# Redesigning a nanobody against the HigB toxin

The target is a bacterial HigB family toxin from a type II toxin-antitoxin system.

Target sequence: MHIISYKKIQEFCKKHAGASHSLQHWYRIVKHESFTTFADVKHLFPSADQVGNFVVFNIGGNKYRLIAFIRYPLKRLFIRHILTHDEYNREKWKEDLWFRSSNN

Starting nanobody, numbered sequentially along the chain: QVQLQESGGGLVQAGGSLRLSCAASGSDFSNWEMGWYRQAPGKQRELVAVIDGSSIRYADSVKGRFTISRDNAKNTVYLQMDSLRPEDTAVYYCNAFSPEVAPSEYWGQGTQVTVSS

A model of the two together, with the target as the first chain:
Amino acid sequence: MHIISYKKIQEFCKKHAGASHSLQHWYRIVKHESFTTFADVKHLFPSADQVGNFVVFNIGGNKYRLIAFIRYPLKRLFIRHILTHDEYNREKWKEDLWFRSSNN
Amino acid sequence: QVQLQESGGGLVQAGGSLRLSCAASGSDFSNWEMGWYRQAPGKQRELVAVIDGSSIRYADSVKGRFTISRDNAKNTVYLQMDSLRPEDTAVYYCNAFSPEVAPSEYWGQGTQVTVSS
Repeated sequence: MHIISYKKIQEFCKKHAGASHSLQHWYRIVKHESFTTFADVKHLFPSADQVGNFVVFNIGGNKYRLIAFIRYPLKRLFIRHILTHDEYNREKWKEDLWFRSSNN
Repeated sequence: QVQLQESGGGLVQAGGSLRLSCAASGSDFSNWEMGWYRQAPGKQRELVAVIDGSSIRYADSVKGRFTISRDNAKNTVYLQMDSLRPEDTAVYYCNAFSPEVAPSEYWGQGTQVTVSS
């Protein structure tokens, strides 16, 4: 997948150094994969969930969440949010306008 | 604001051709990812074709039979469907995506294509 962008990983790791290993591992795996559907994502990451237009990955066990928007046809993955467990549970990330399509 | 309107669907015999159009309004779509998806009864929506600049991708099931194109001056995307088969019967949806806007993804309402044997 073409991941957009590694900068969000770098910024999160400055605040949460303990996330670095798990996020680097996730990045290396996803960079070399070619997901065509969510089923392919779920096969490789069994704990991943589709939530609205977003795919939610568990990072470092239950410590962190990576929220992505995936464009399967051209194999692009947009990192929207990287959150702690507590930040994820507050659901402020659902205010991201990318969370839903315009005509639904 | 952004709206997508499909047209050109209908009933056609197997081996026939149709041309779908997606008229887009409310932005300049020159740099958008534009595409066609289809959904047959009881099936999930699937990719048919996508175009983004010089990048084009087709589903394996339509390669060599379908051609996606765009006219940026008209803000319109086309799907030329040749050598149609009964298995191509579906509702066809236009899709538009840009990472520079929010909401970033838009769908049309769909147009029915029915291919009789």

Every structure and binding effect described here is computed, not measured.

## 1. F97Q

Is predicted binding better after F97Q, or not? It's far worse. In the starting design, our first baseline, Phe97 in the binder's CDR3 loop nestles among the target's Phe69, Arg71, Phe78 and Trp98. With glutamine there, no reliable binding arrangement emerges. A polar amide is probably a poor substitute for a hydrophobic ring in this largely aromatic patch.

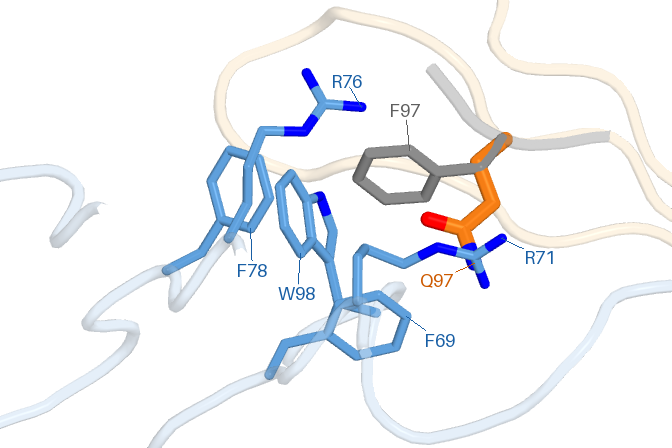
F97Q laid onto the baseline pose near target Phe69, Arg71, Phe78 and Trp98, with the old side chain gray, the new one orange and target residues blue. Here and below, any dashes link polar atoms that lie close in one sampled model; only those that persist from model to model count as bonds in the text.

## 2. V50T, S104D and Y106R

Is the variant with V50T, S104D and Y106R an upgrade or a downgrade? A large predicted downgrade. The binder's Val50, in CDR2, rests against target Pro73 and Leu74, while its CDR3 residues Ser104 and Tyr106 meet target Trp98 and Ser102, respectively. The variant cannot be placed with confidence. Added polarity and charge may disturb this packing, but no single change can be blamed.

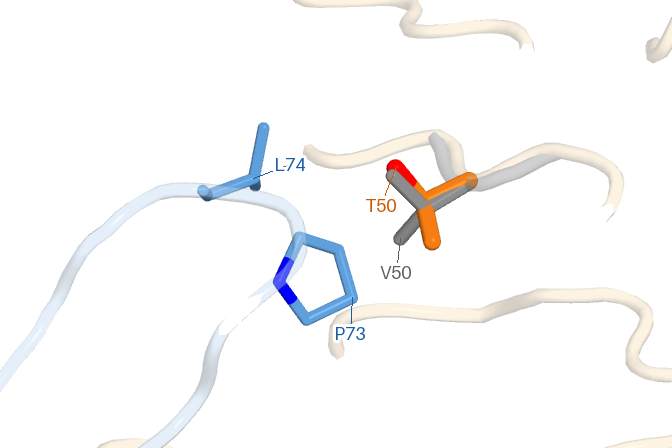
V50T laid onto the baseline pose, beside target Pro73 and Leu74.

## 3. E33A, F97P and A102N

If we swap in E33A, F97P and A102N, does the binder hold on any differently? Yes, its modelled hold is far weaker. Binder Glu33, in CDR1, forms salt bridges with target Arg71 and Arg76, and binder Ala102 touches target Leu97. The variant gives up that acid along with the Phe97 ring, and finds no convincing fit. Proline may also distort CDR3.

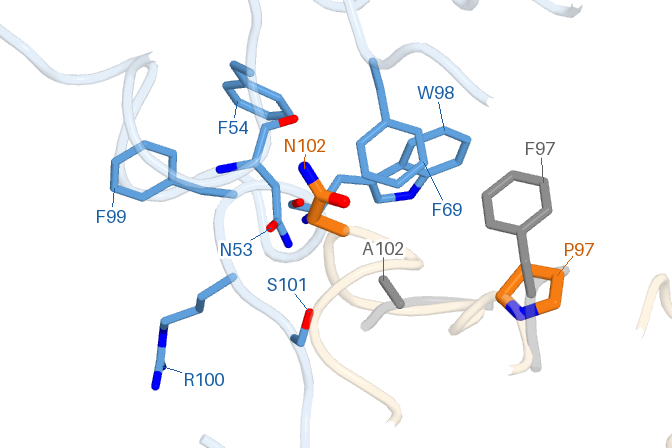
F97P and A102N laid onto the baseline pose, near target Phe69, Trp98 and Phe99.

## 4. E33Y, N95Y and F97V

Is it true that E33Y, N95Y and F97V together weaken binding? Yes, by a wide predicted margin. All three original residues contact the target's Arg71: Glu33 by a salt bridge, Asn95 in CDR3 by a hydrogen bond, and Phe97 by packing. The variant has no dependable pose, plausibly because the changes dismantle the arginine's surroundings.

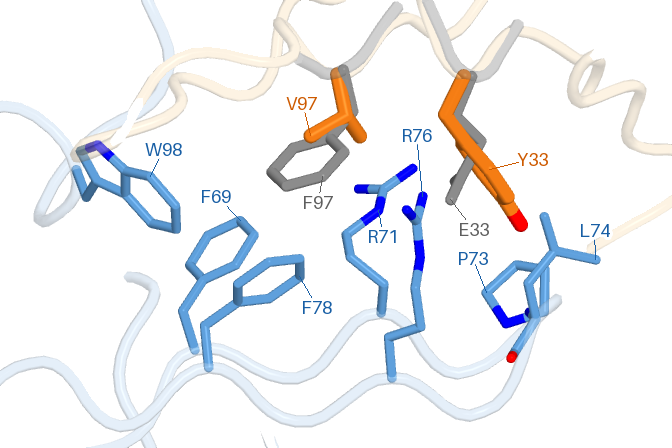
E33Y and F97V laid onto the baseline pose, near target Phe69, Arg71, Leu74 and Arg76.

## 5. N95D, E105D and Y106H

If built, would a variant with N95D, E105D and Y106H beat the baseline? Probably not; it is predicted to fall far short. The binder's Glu105, in CDR3, pairs with target Arg71, lies against Phe69 and hydrogen bonds to Ser101 and Ser102. Aspartate keeps the charge but may lack the reach. The variant's placement is uncertain, though, and replacing binder Asn95 or Tyr106 could matter as much.

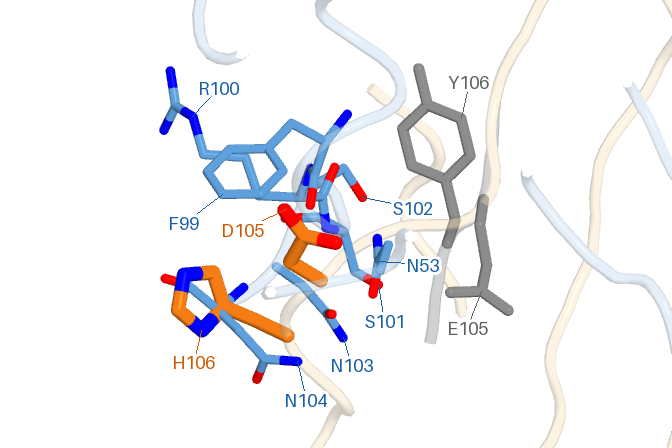
E105D and Y106H laid onto the baseline pose, near target Ser101, Ser102 and Asn103.

## 6. P99A

True or false: P99A would cost the binder some binding. False; it brings a large predicted gain and becomes the baseline. Pro99, in the binder's CDR3, contacts target Phe78 and Trp98, whereas alanine keeps only Trp98. The contacts alone don't explain the gain. Proline restricts the backbone, so removing it may let the loop settle more comfortably.

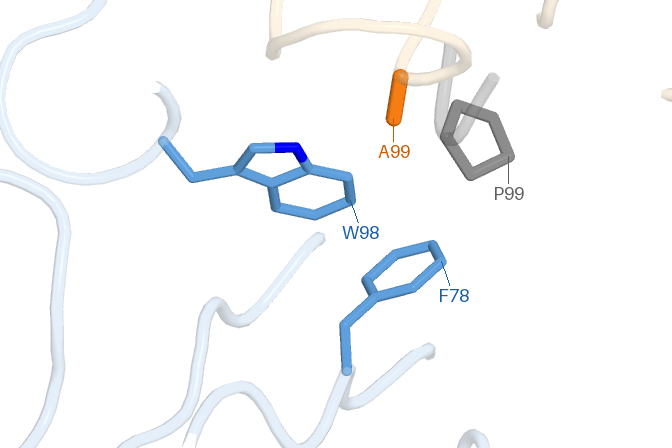
P99A beside target Phe78 and Trp98.

## 7. S98I and E100R

Is binding better after S98I and E100R? No, it is predicted to be about the same, so neither is kept. In CDR3, neither serine nor isoleucine at position 98 makes lasting contact with the target. Nor does Glu100, and its replacement only grazes target Trp98. Binder Asp52 loses its packing against target Leu74, with little apparent consequence.

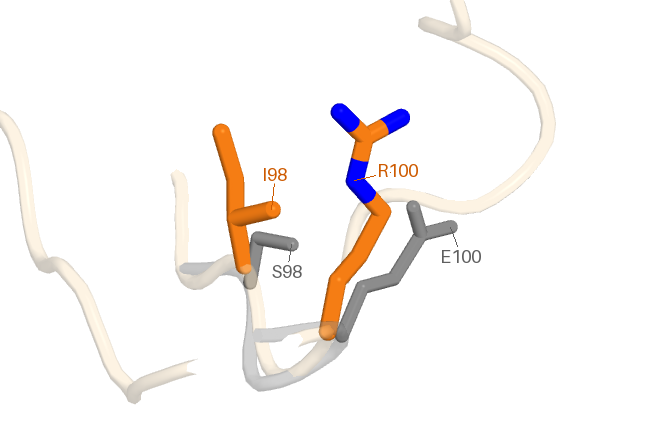
S98I and E100R, with no target residue close enough to draw.

## 8. V50Y

For binding, is V50Y an upgrade or a downgrade? A steep downgrade in the prediction. Tyrosine keeps valine's contacts with target Pro73 and Leu74 and adds a hydrogen bond to Arg71. New polar contacts appear elsewhere too, but binder Glu33 stops packing against target Arg71, and binder Ser55 against target Leu74. The bulky ring may unsettle a close fit, at a cost that extra bonds cannot repay.

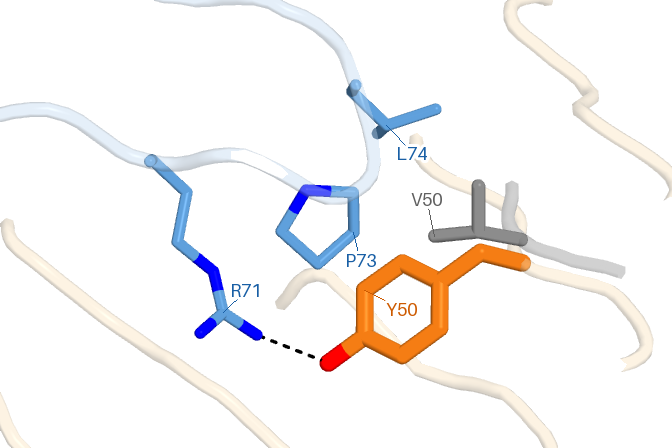
V50Y beside target Arg71, Pro73 and Leu74.

## 9. F97Y and E105Y

With F97Y and E105Y swapped in, does the binder's grip change? Yes, it is predicted to loosen greatly. Binder Tyr97 stays against target Arg71 but loses Phe69. Binder Tyr105 replaces the salt bridge to Arg71 with packing and gains a backbone hydrogen bond to target Asn104. Both the lost charge pairing and the lost aromatic contact are plausible causes.

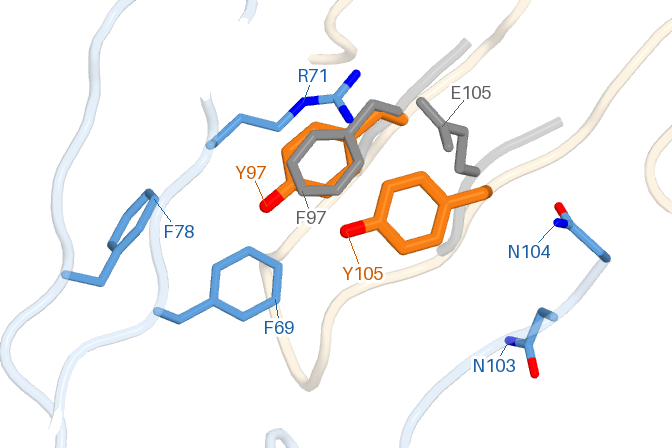
F97Y and E105Y among target Phe69, Arg71, Phe78, Asn103 and Asn104.

## 10. F29I and V101P

Suppose a colleague expects F29I and V101P to weaken binding. Does the prediction agree? No, it favors the variant, and both changes join the baseline.

Binder position 29, in CDR1, has no persistent target contact before or after. In CDR3, Pro101 keeps valine's backbone hydrogen bond to target Trp98. Meanwhile binder Ala99 gains contact with target Phe78, and binder Asp52 loses target Leu74. Proline may steady a useful loop shape, although the two changes cannot be separated.

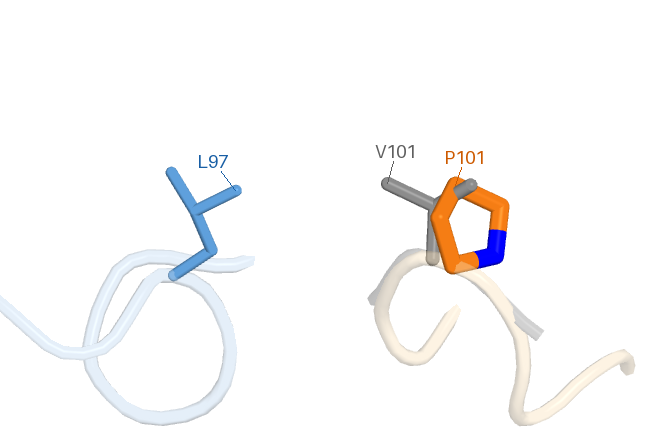
V101P beside target Leu97.

## 11. V50I and F97Y

Would a nanobody built with V50I and F97Y outdo the baseline? Probably not; its computed binding is far poorer. Binder Ile50 still meets target Pro73 and Leu74, but Tyr97 again loses target Phe69. Packing against target Lys75, Arg76 and Phe78 also falls away elsewhere. The repeat suggests that tyrosine's hydroxyl fits badly here, though isoleucine's extra bulk may contribute.

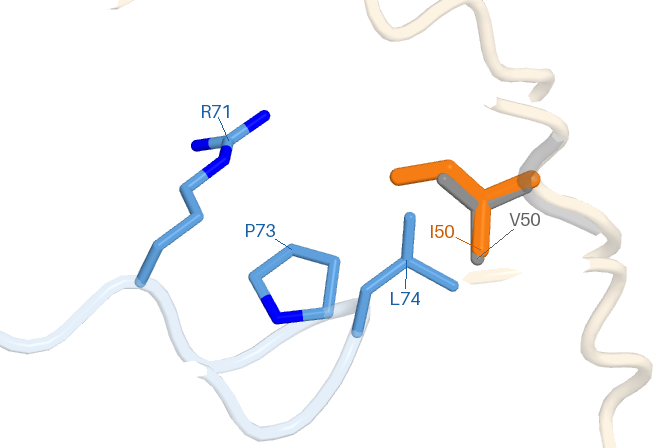
V50I beside target Arg71, Pro73 and Leu74.

## 12. R57S, F97Y and Y106E

True or false: R57S, F97Y and Y106E would cost binding. True, and the predicted loss is large. Binder Arg57, in CDR2, hydrogen bonds to the backbone of target Pro73 and lies against Lys75 despite their like charges. Binder Tyr106 only brushes target Asn104. Serine would ease the repulsion but probably forfeit the hydrogen bond. With no trustworthy pose, and F97Y present again, the cause stays open.

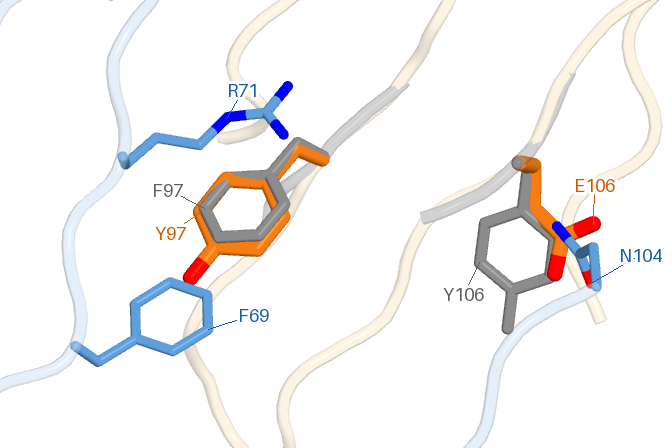
F97Y and Y106E laid onto the baseline pose, near target Phe69, Arg71 and Asn104.

## 13. I51V, I56L and F97I

Does binding improve after I51V, I56L and F97I? No, it is predicted to be much worse. The binder's Ile51 and Ile56, in CDR2, only skim target Leu74, while its Phe97 presses against target Phe69 and Arg71. The variant finds no clear position on the target. F97I is the likeliest suspect, though unproven: a branched hydrophobic side chain may not substitute for a flat ring.

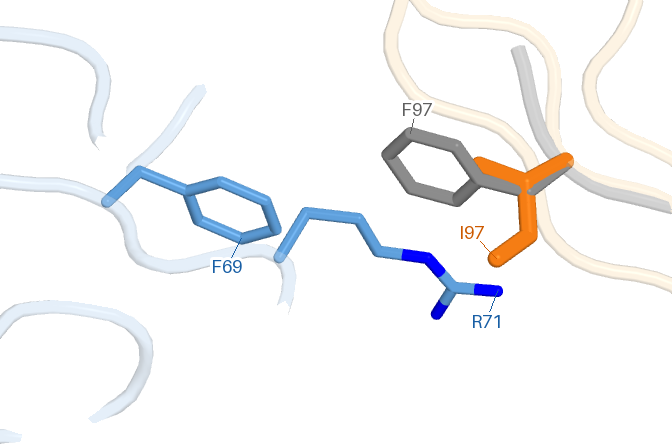
F97I laid onto the baseline pose, beside target Phe69 and Arg71.

## 14. E100R

If we swap in E100R alone, does the binder hold on differently? Not really; predicted binding is much as before, and the baseline stands. Binder Glu100 makes only glancing contact with target Trp98, and arginine ends up near the like charge of target Arg80. Neither charged side chain appears to find a useful partner.

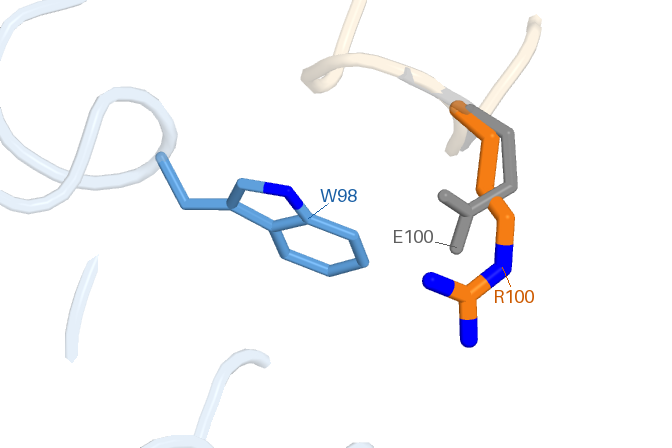
E100R beside target Trp98.

## 15. S55V, S98I and E100Y

Do S55V, S98I and E100Y add up to an upgrade or a downgrade? A predicted upgrade, and all three enter the baseline.

Where glutamate hardly reaches the target, binder Tyr100 lies against target Phe78 and Trp98, a natural setting for an aromatic ring. Binder Val55, in CDR2, touches target Leu74 less than serine does, and binder Ile98 makes no regular contact. The contacts point to the tyrosine, but this trial doesn't isolate it.

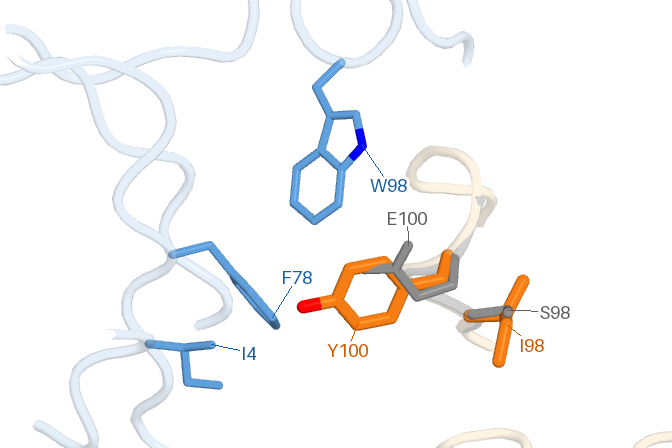
E100Y and S98I with target Ile4, Phe78 and Trp98.

## 16. P103F

Is it true that the P103F variant binds more poorly than the baseline? Yes, far more poorly in the prediction. Binder Pro103, in CDR3, sits against target Phe69 and Trp98, and its backbone hydrogen bonds to target Ser101. Phenylalanine touches the same residues but loses that bond, while binder Asp52 loses its packing against target Arg76. Proline's compact, rigid shape probably matters more here than extra hydrophobic surface.

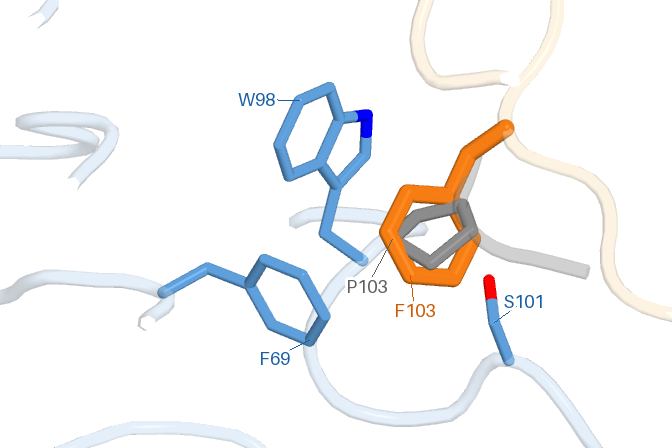
P103F beside target Phe69, Trp98 and Ser101.

## 17. E33F

Assuming the E33F variant were built, would it beat the baseline? Probably not; it is expected to trail far behind. Binder Glu33 packs against target Arg71 and Leu74 and forms a salt bridge with the arginine. Phenylalanine retains only Leu74, and packing against target Pro73, Arg76 and Asn104 is lost elsewhere. This suggests that the acid is important, which fits the earlier losses involving alanine and tyrosine here.

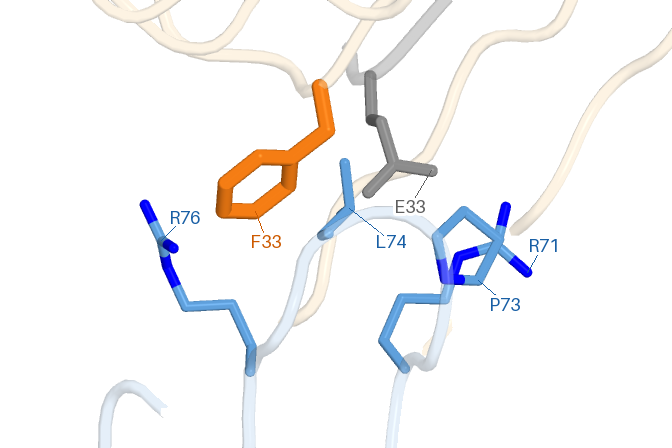
E33F among target Arg71, Pro73, Leu74 and Arg76.

## 18. Y100S and S104Y

True or false: Y100S and S104Y would give up some binding. True; predicted binding drops, and neither change is kept. Serine at binder position 100 loses the ring's contacts with target Phe78 and Trp98. Binder position 104 only grazes target Ser102, whether serine or tyrosine. The result supports a role for Tyr100, although S104Y could share the blame.

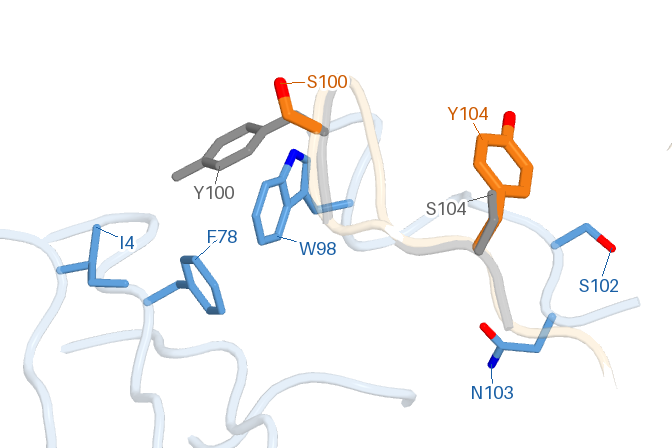
Y100S and S104Y with target Phe78, Trp98, Ser102 and Asn103.

## What this target wants from a binder

The best design is the one from trial 15, carrying F29I, S55V, S98I, P99A, E100Y and V101P. It has a confidently modelled interface and is predicted to bind far better than the start.

Final sequence: QVQLQESGGGLVQAGGSLRLSCAASGSDISNWEMGWYRQAPGKQRELVAVIDGSVIRYADSVKGRFTISRDNAKNTVYLQMDSLRPEDTAVYYCNAFIAYPAPSEYWGQGTQVTVSS

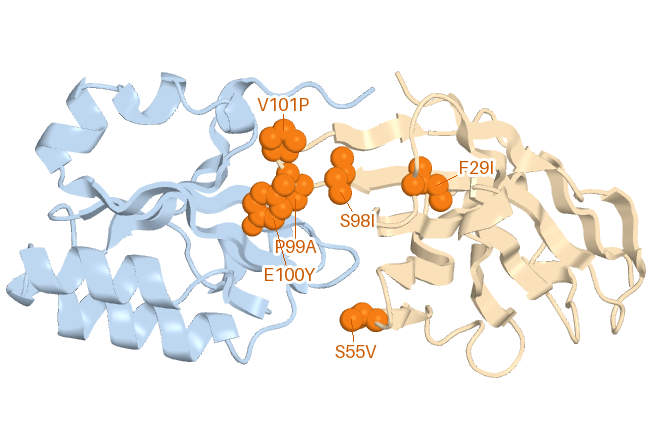
The whole final complex, with the target pale blue, the binder pale orange and the side chains that differ from the start as orange spheres.

The predictions favor a binder that surrounds the target's Arg71, with glutamates at binder positions 33 and 105 for salt bridges and Asn95 for a hydrogen bond. Glu33 has the most direct support, being the only one of these changed alone.

The target's aromatic patch of Phe69, Phe78 and Trp98 favors well-placed rings. Keep phenylalanine at binder position 97: every variant replacing it fares far worse, although only glutamine is tested alone. Further along CDR3, the predictions prefer a small alanine at 99 and proline at 103. Tyr100 and Pro101 also look useful, though each arrives with other changes.

Around the target's Pro73 and Leu74, the favored binder has a compact, hydrophobic Val50, with its Arg57 bonding to the target backbone and its Asp52 pairing with target Arg76.

The predictions argue against removing the acids near target Arg71, putting even a similar residue in place of binder Phe97, or forcing large rings into binder positions 50 and 103. An added ring looks most promising where, as at position 100, it reaches aromatic surface that the old side chain scarcely uses.